The target is a restriction endonuclease domain-containing protein from Gammaproteobacteria.

Target sequence: MEIDYLVHVVNIPADLMEASKNTNSDLYRTYEIYQLLVKSRLLWKVWYIDEYARVWLEVNLVNEQGESEFHTIALDEGTYLKVRDEPYKVLNELT

Starting minibinder sequence: SYNLSPEEQIEMLQKQLALYEKNMEVVRKQPPGKAYPYQVISPEDVPKKTRDIPRKLSREEQLERLQQKYQVYRAYLDELMRILQQ

Backbone model:
Amino acid sequence: MEIDYLVHVVNIPADLMEASKNTNSDLYRTYEIYQLLVKSRLLWKVWYIDEYARVWLEVNLVNEQGESEFHTIALDEGTYLKVRDEPYKVLNELT
Amino acid sequence: SYNLSPEEQIEMLQKQLALYEKNMEVVRKQPPGKAYPYQVISPEDVPKKTRDIPRKLSREEQLERLQQKYQVYRAYLDELMRILQQ
């Protein structure tokens, strides 16, 4: 997996599912963002891959107060799938 | 590991572009005088166990990011539609 690949998030990690049982969990907001990724069924470009090979997305949303929020979120292995076999790139018109 | 049909991808991309348009409209209509605290966080500096970093971006930064995202997904949608034509 590399930067600029498109991914589709299909599952929520088990530890976030466990965190969802308690709205006071330190992971509850992270669960909500992950749930939105799965439920929205959107395509996301890999924004960054860190030194631990974690895939990061930059996620934008409009919250319940009508405000725009941006998050960077790391994806767990096995919770996302590649949409195509090559990265998306803005190509210059070169032959 | 390609698991979505081109038709499904087009539908999802159209929804994504609509969401970016809505999000840009929300940002443009924010009341004057609202300021977000400056925040500089590099992904390379993130502690190993951190999974989610809320980003505080200025209005201009938000619009710039949303326009860039829109252009990326628009280009991909156009590519898919071109591939599917007879």

Every structure here, and every gain, loss or tie, was estimated by computation rather than measured.

## Round 1: I53T

I53T came out level with the starting design in the prediction and was not kept. Ile53, in the binder's short strand, had rested against target Trp56. Threonine gave up that contact but preserved the backbone pairing with target Thr72, which may matter more.

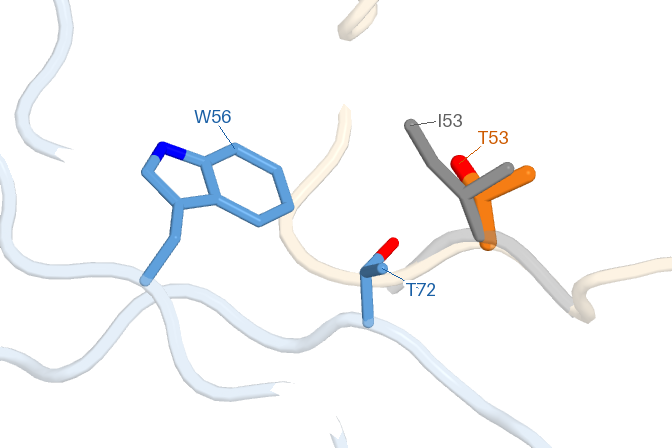
I53T beside target Trp56 and Thr72, with the old side chain gray, the new one orange and target residues blue. Here and below, any dashes link polar atoms that lie close in one sampled model; the description keeps to bonds found in a majority of the models.

## Round 2: T50V

T50V left predicted binding about the same and was dropped. This binder loop position hydrogen-bonded to target Arg54 through its backbone, which valine did equally well without threonine's hydroxyl.

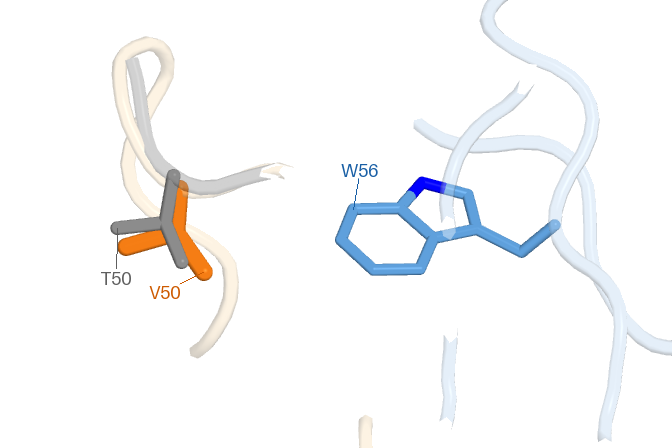
T50V near target Trp56.

## Round 3: Y73H

With Y73H, the design was expected to be a much stronger binder, and it became the parent. Tyr73, on the binder's second helix, had leaned on target Leu43 and hydrogen-bonded to the backbones of Leu43 and Lys45. Histidine retained only the bond to Leu43. A smaller polar ring may fit this strand edge more comfortably, but the contacts do not explain so large a gain.

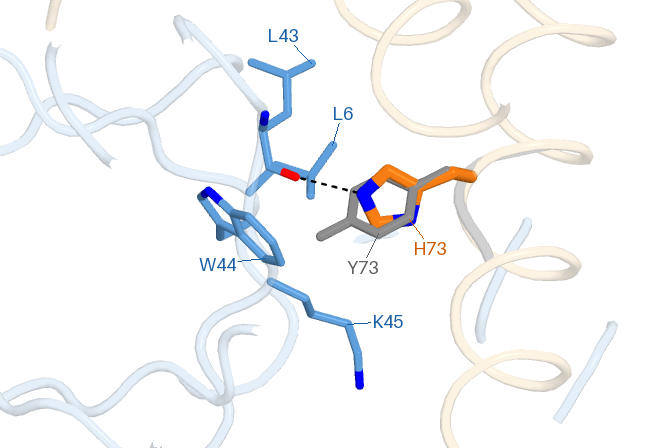
Y73H with target Leu6, Leu43, Trp44 and Lys45.

## Round 4: I83K

I83K tied with the parent in the prediction and was set aside. Ile83, late in the binder's second helix, had no lasting contact with the target. Lysine brought a positive charge near target Arg84, with no evident penalty.

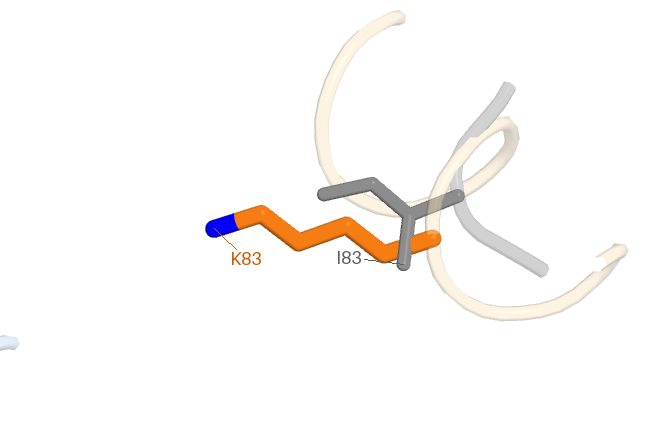
I83K, with no target residue close enough to draw.

## Round 5: E44P+V72S

E44P+V72S came out ahead in the prediction, and both swaps were carried forward. In the binder's loop, Glu44 had made no stable contact, and proline only grazed target Tyr48. On the second helix, serine traded valine's hydrophobic contacts with target Tyr88 and Leu91 for a hydrogen bond to Lys45. Either a stiffer loop or the new bond could have helped, but neither swap was tested alone.

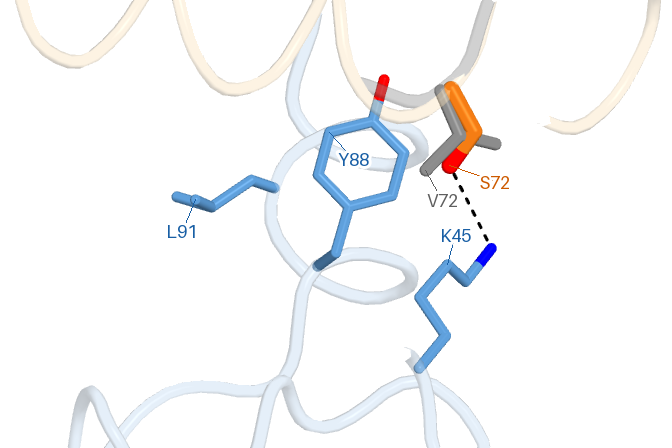
V72S with target Lys45, Tyr88 and Leu91.

## Round 6: R51K+R55K

R51K+R55K was expected to be a weaker binder and was discarded. Binder Arg51 had formed salt bridges with target Asp15 and Asp76 and a backbone bond with Ala74. Binder Arg55 had bridged to target Glu58 and paired with the Phe70 backbone. The binder settled differently, with Lys51 against target Trp47 and Tyr48 and Lys55 disengaged. Preserving charge was evidently not enough to hold the segment in place.

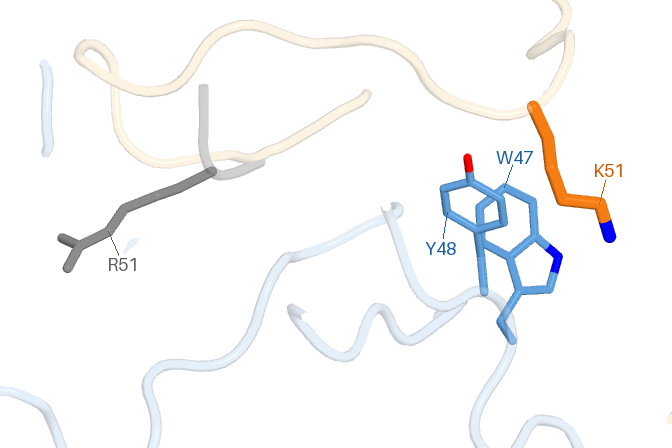
R51K with target Trp47 and Tyr48, the old binder overlaid on the new pose.

## Round 7: R65H

R65H came out far behind in the prediction, so the parent stayed. From the binder's second helix, Arg65 had made a salt bridge with target Glu58 and lain against Phe70. Histidine, shorter and mostly neutral, only brushed them, and binder Asn23 lost its hydrogen bonds to target Asn60 and Ser68. The site probably needs both reach and positive charge.

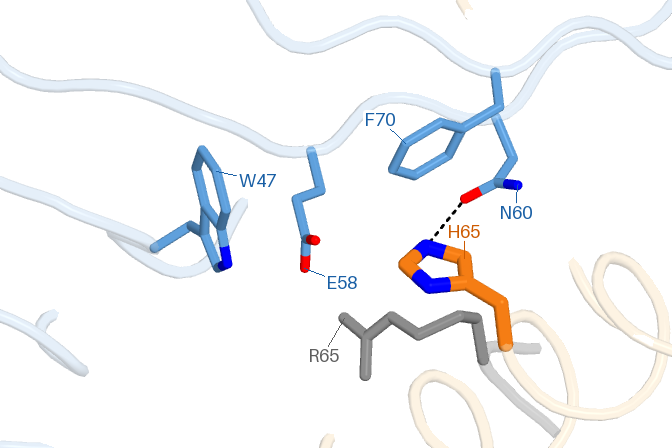
R65H with target Trp47, Glu58, Asn60 and Phe70.

## Round 8: L13F

The L13F design was expected to be a much weaker binder and was rejected. Leu13, on the binder's first helix, had sat against target Leu43. Phenylalanine also reached target Leu6 and Tyr88, but contacts elsewhere disappeared, including binder Leu4 with target His8. The bulkier ring may have nudged the helix out of its seat.

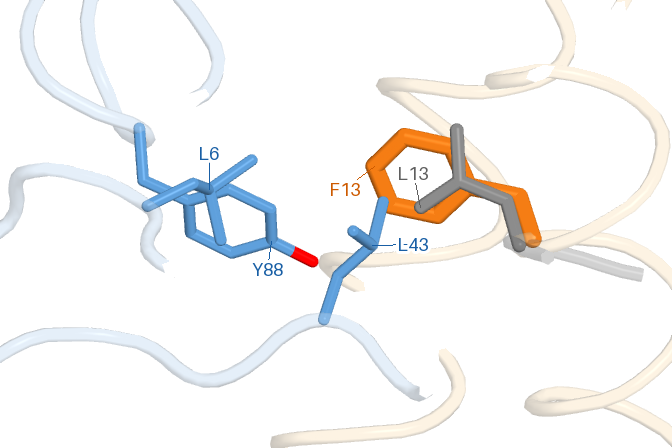
L13F among target Leu6, Leu43 and Tyr88.

## Round 9: V46A

V46A made little difference to the prediction and was not retained. Alanine lost the contact that this binder loop position had made with target Trp56. Binder Pro43 moved against that ring, perhaps compensating.

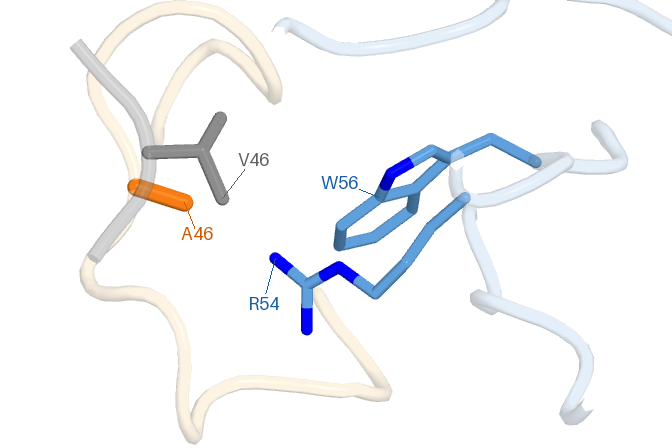
V46A near target Arg54 and Trp56.

## Round 10: K22R

K22R came out even in the prediction, leaving the parent unchanged. Lys22, on the binder's first helix, had no regular partner. The longer arginine reached target Val62, but that touch apparently added little.

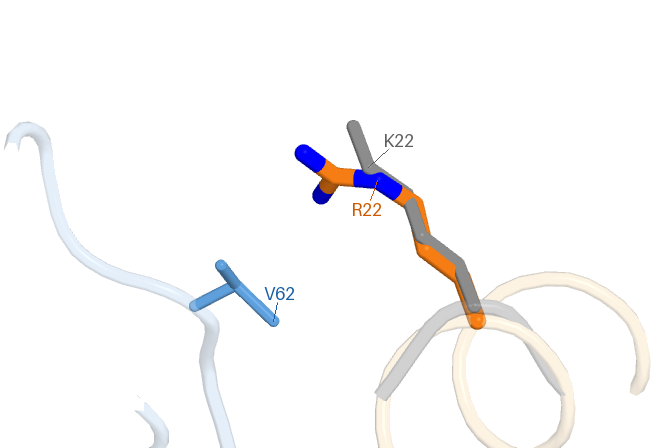
K22R beside target Val62.

## Round 11: K48L

K48L was expected to bind about as well as the parent and was passed over. In the binder's loop, leucine kept lysine's contact with target Tyr52 and its backbone bond to Arg54, and also lay against Arg54. The charge seemed dispensable.

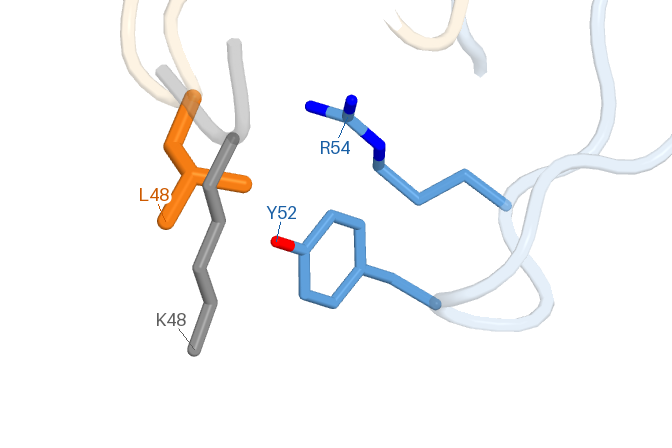
K48L with target Tyr52 and Arg54.

## Round 12: I41M+I83K

For I41M+I83K the prediction was essentially unchanged, and neither swap was kept. Binder Ile41, in the loop, had skimmed target Trp47 and Thr72, while binder Ile83 had skimmed target Arg84. Neither replacement held a contact, suggesting there had been little to lose.

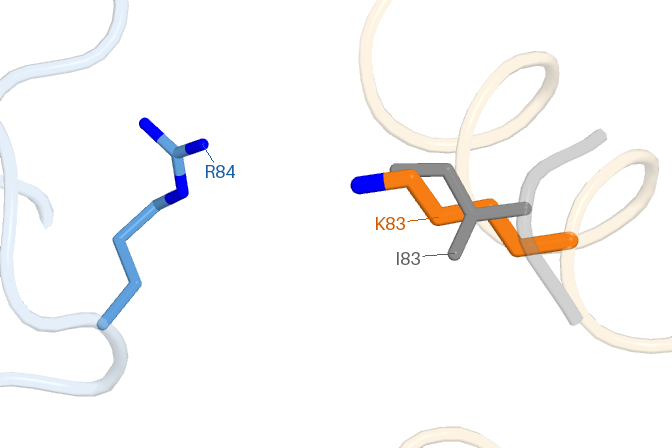
I83K near target Arg84.

## Round 13: Y2F+I41L

Y2F+I41L finished level in the prediction and went no further. Near the binder's N terminus, Tyr2 had lightly touched target Lys82 and Arg84, and phenylalanine was just as marginal against Val83. Binder Leu41, like methionine before it, found no consistent partner.

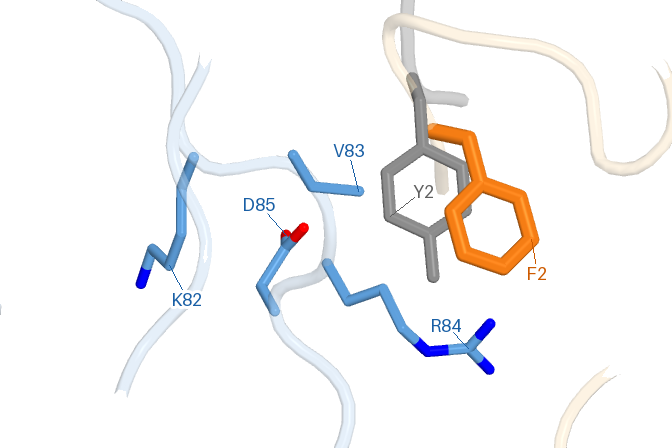
Y2F with target Lys82, Val83, Arg84 and Asp85.

## Round 14: D45K+H73L

D45K+H73L came out behind in the prediction and was dropped. Binder loop position 45 engaged the target with neither charge. Binder His73 had touched target Lys45 and hydrogen-bonded to the Leu43 backbone, whereas leucine, whose side chain cannot form that bond, hardly met Leu43. This is a plausible cause, although the charge reversal may have contributed.

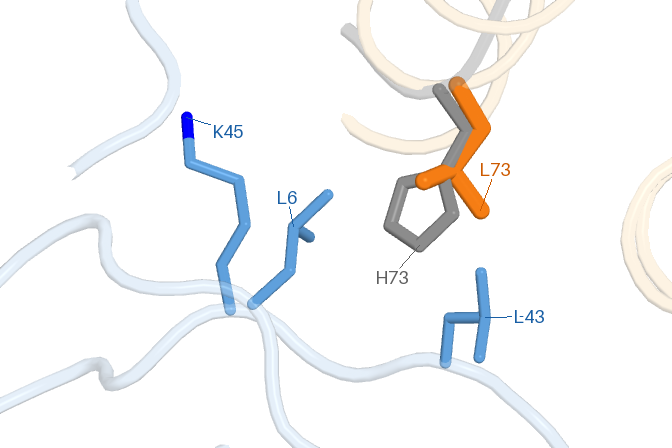
H73L with target Leu6, Leu43 and Lys45.

## Round 15: L4H+I53S

L4H+I53S was expected to be a far weaker binder and was abandoned. Leu4, in the binder's N-terminal loop, had rested on target His8, which histidine only brushed. Binder Ser53 lost both the contact with target Trp56 and the backbone pairing with Thr72, and the binder repositioned. Since threonine had been tolerated, position 53 may need a beta-branched side chain, which favors strand geometry. The two swaps' effects could not be separated, however.

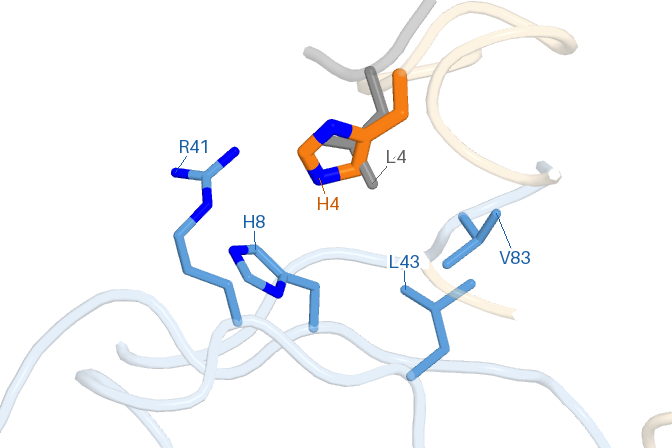
L4H with target His8, Arg41, Leu43 and Val83.

## Round 16: R51K+S72R

In the prediction, R51K+S72R came out behind, and the parent stood. Binder Lys51 again left target Asp15, Asp76 and Ala74, ending up against Tyr48. Binder Arg72 exchanged serine's hydrogen bond to target Lys45 for simple contact with it and a salt bridge to Asp4. The repeated displacement casts suspicion on Lys51, though it was never tried alone.

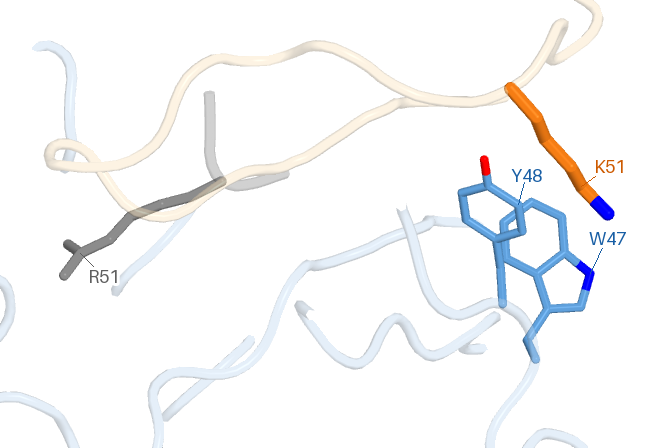
R51K with target Trp47 and Tyr48, the old binder superimposed on the new pose.

## Round 17: K15R+R51E

K15R+R51E gave a design expected to be a weaker binder, which was not kept. On the binder's first helix, Arg15 preserved lysine's bond to the target Ser40 backbone but sat near the like charge of Arg41. Binder Glu51 lost all of arginine's contacts, plausibly repelled by target Asp15 and Asp76, and the binder moved. Either charge conflict could have hurt.

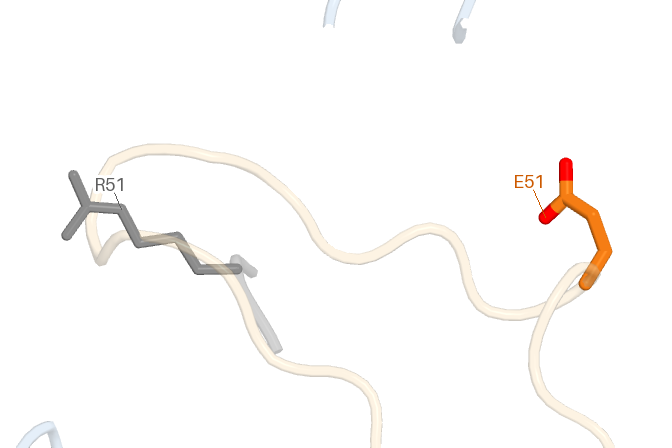
R51E, with the old binder overlaid on the new pose and no target residue close enough to draw.

## Round 18: R51Y

R51Y was predicted to bind about as well as the parent and was not adopted. Tyrosine gave up the salt bridges to target Asp15 and Asp76, lay against Arg54 and Trp56 instead, and kept the backbone bond with Ala74. The salt bridges were therefore replaceable. Every design with lysine or glutamate here had lost that backbone bond, suggesting that the side chain's job is to anchor the loop, by charge or by aromatic contact.

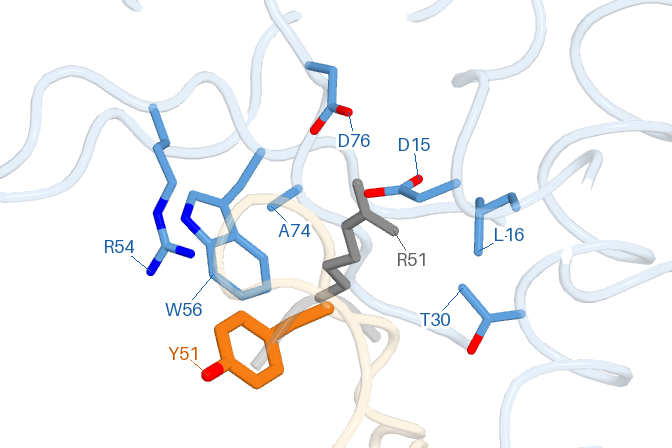
R51Y with target Asp15, Arg54, Trp56, Ala74 and Asp76.

## Round 19: D52H

D52H came out ahead in the prediction and was kept. Asp52, in the binder's strand, had touched target Thr30 and hydrogen-bonded to His71. Histidine retained both interactions, added a hydrogen bond to Thr30 and nestled against Arg29 and His71. Its ring probably offered more surface while still satisfying polar neighbors.

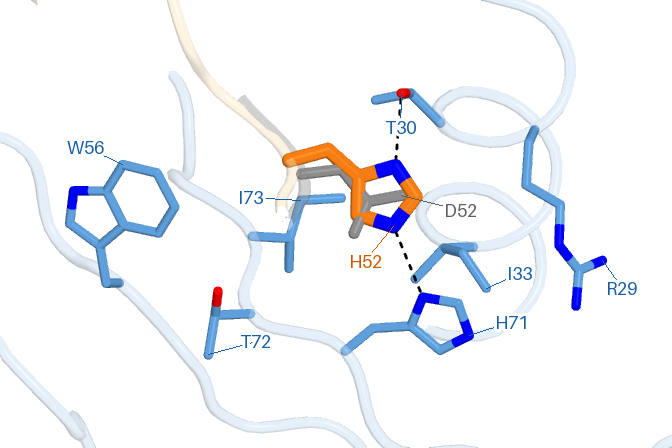
D52H with target Arg29, Thr30 and His71.

## The resulting design

The best design carried E44P+D52H+V72S+Y73H and was expected to be a much stronger binder than the start, with a confidently modelled interface.

Final sequence: SYNLSPEEQIEMLQKQLALYEKNMEVVRKQPPGKAYPYQVISPPDVPKKTRHIPRKLSREEQLERLQQKYQSHRAYLDELMRILQQ

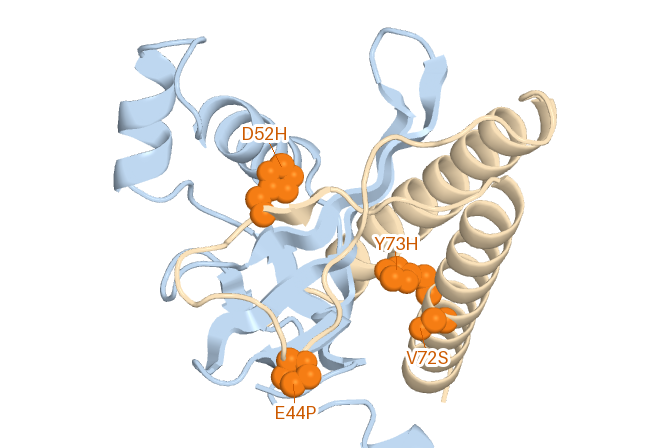
The final complex, with the target pale blue, the binder pale orange and side chains that differ from the start as orange spheres.

## What the target wants

The predictions favor a binder whose residues 51 to 55 pair, backbone to backbone, with target Phe70, Thr72 and Ala74. That stretch did best with arginine or tyrosine at 51, histidine at 52, isoleucine or threonine at 53, and arginine at 55.

On the binder's second helix, they favor a long, positive Arg65, joining Arg55 and Lys69 around target Glu58. Histidine at 73 suited the target Leu43 backbone, and serine at 72 was favored together with proline at 44. On the first helix, Leu13 fitted against target Leu43, alongside Met12 and Gln16, which were never varied. Binder positions 2, 22, 41, 46, 48, 50 and 83 tolerated the swaps tried.

The clearest things to avoid are a bulky ring at binder position 13 and a short, mostly neutral side chain at 65. Lysine or glutamate at 51, serine at 53 and leucine at 73 also look unfavorable, though each was seen only alongside another swap.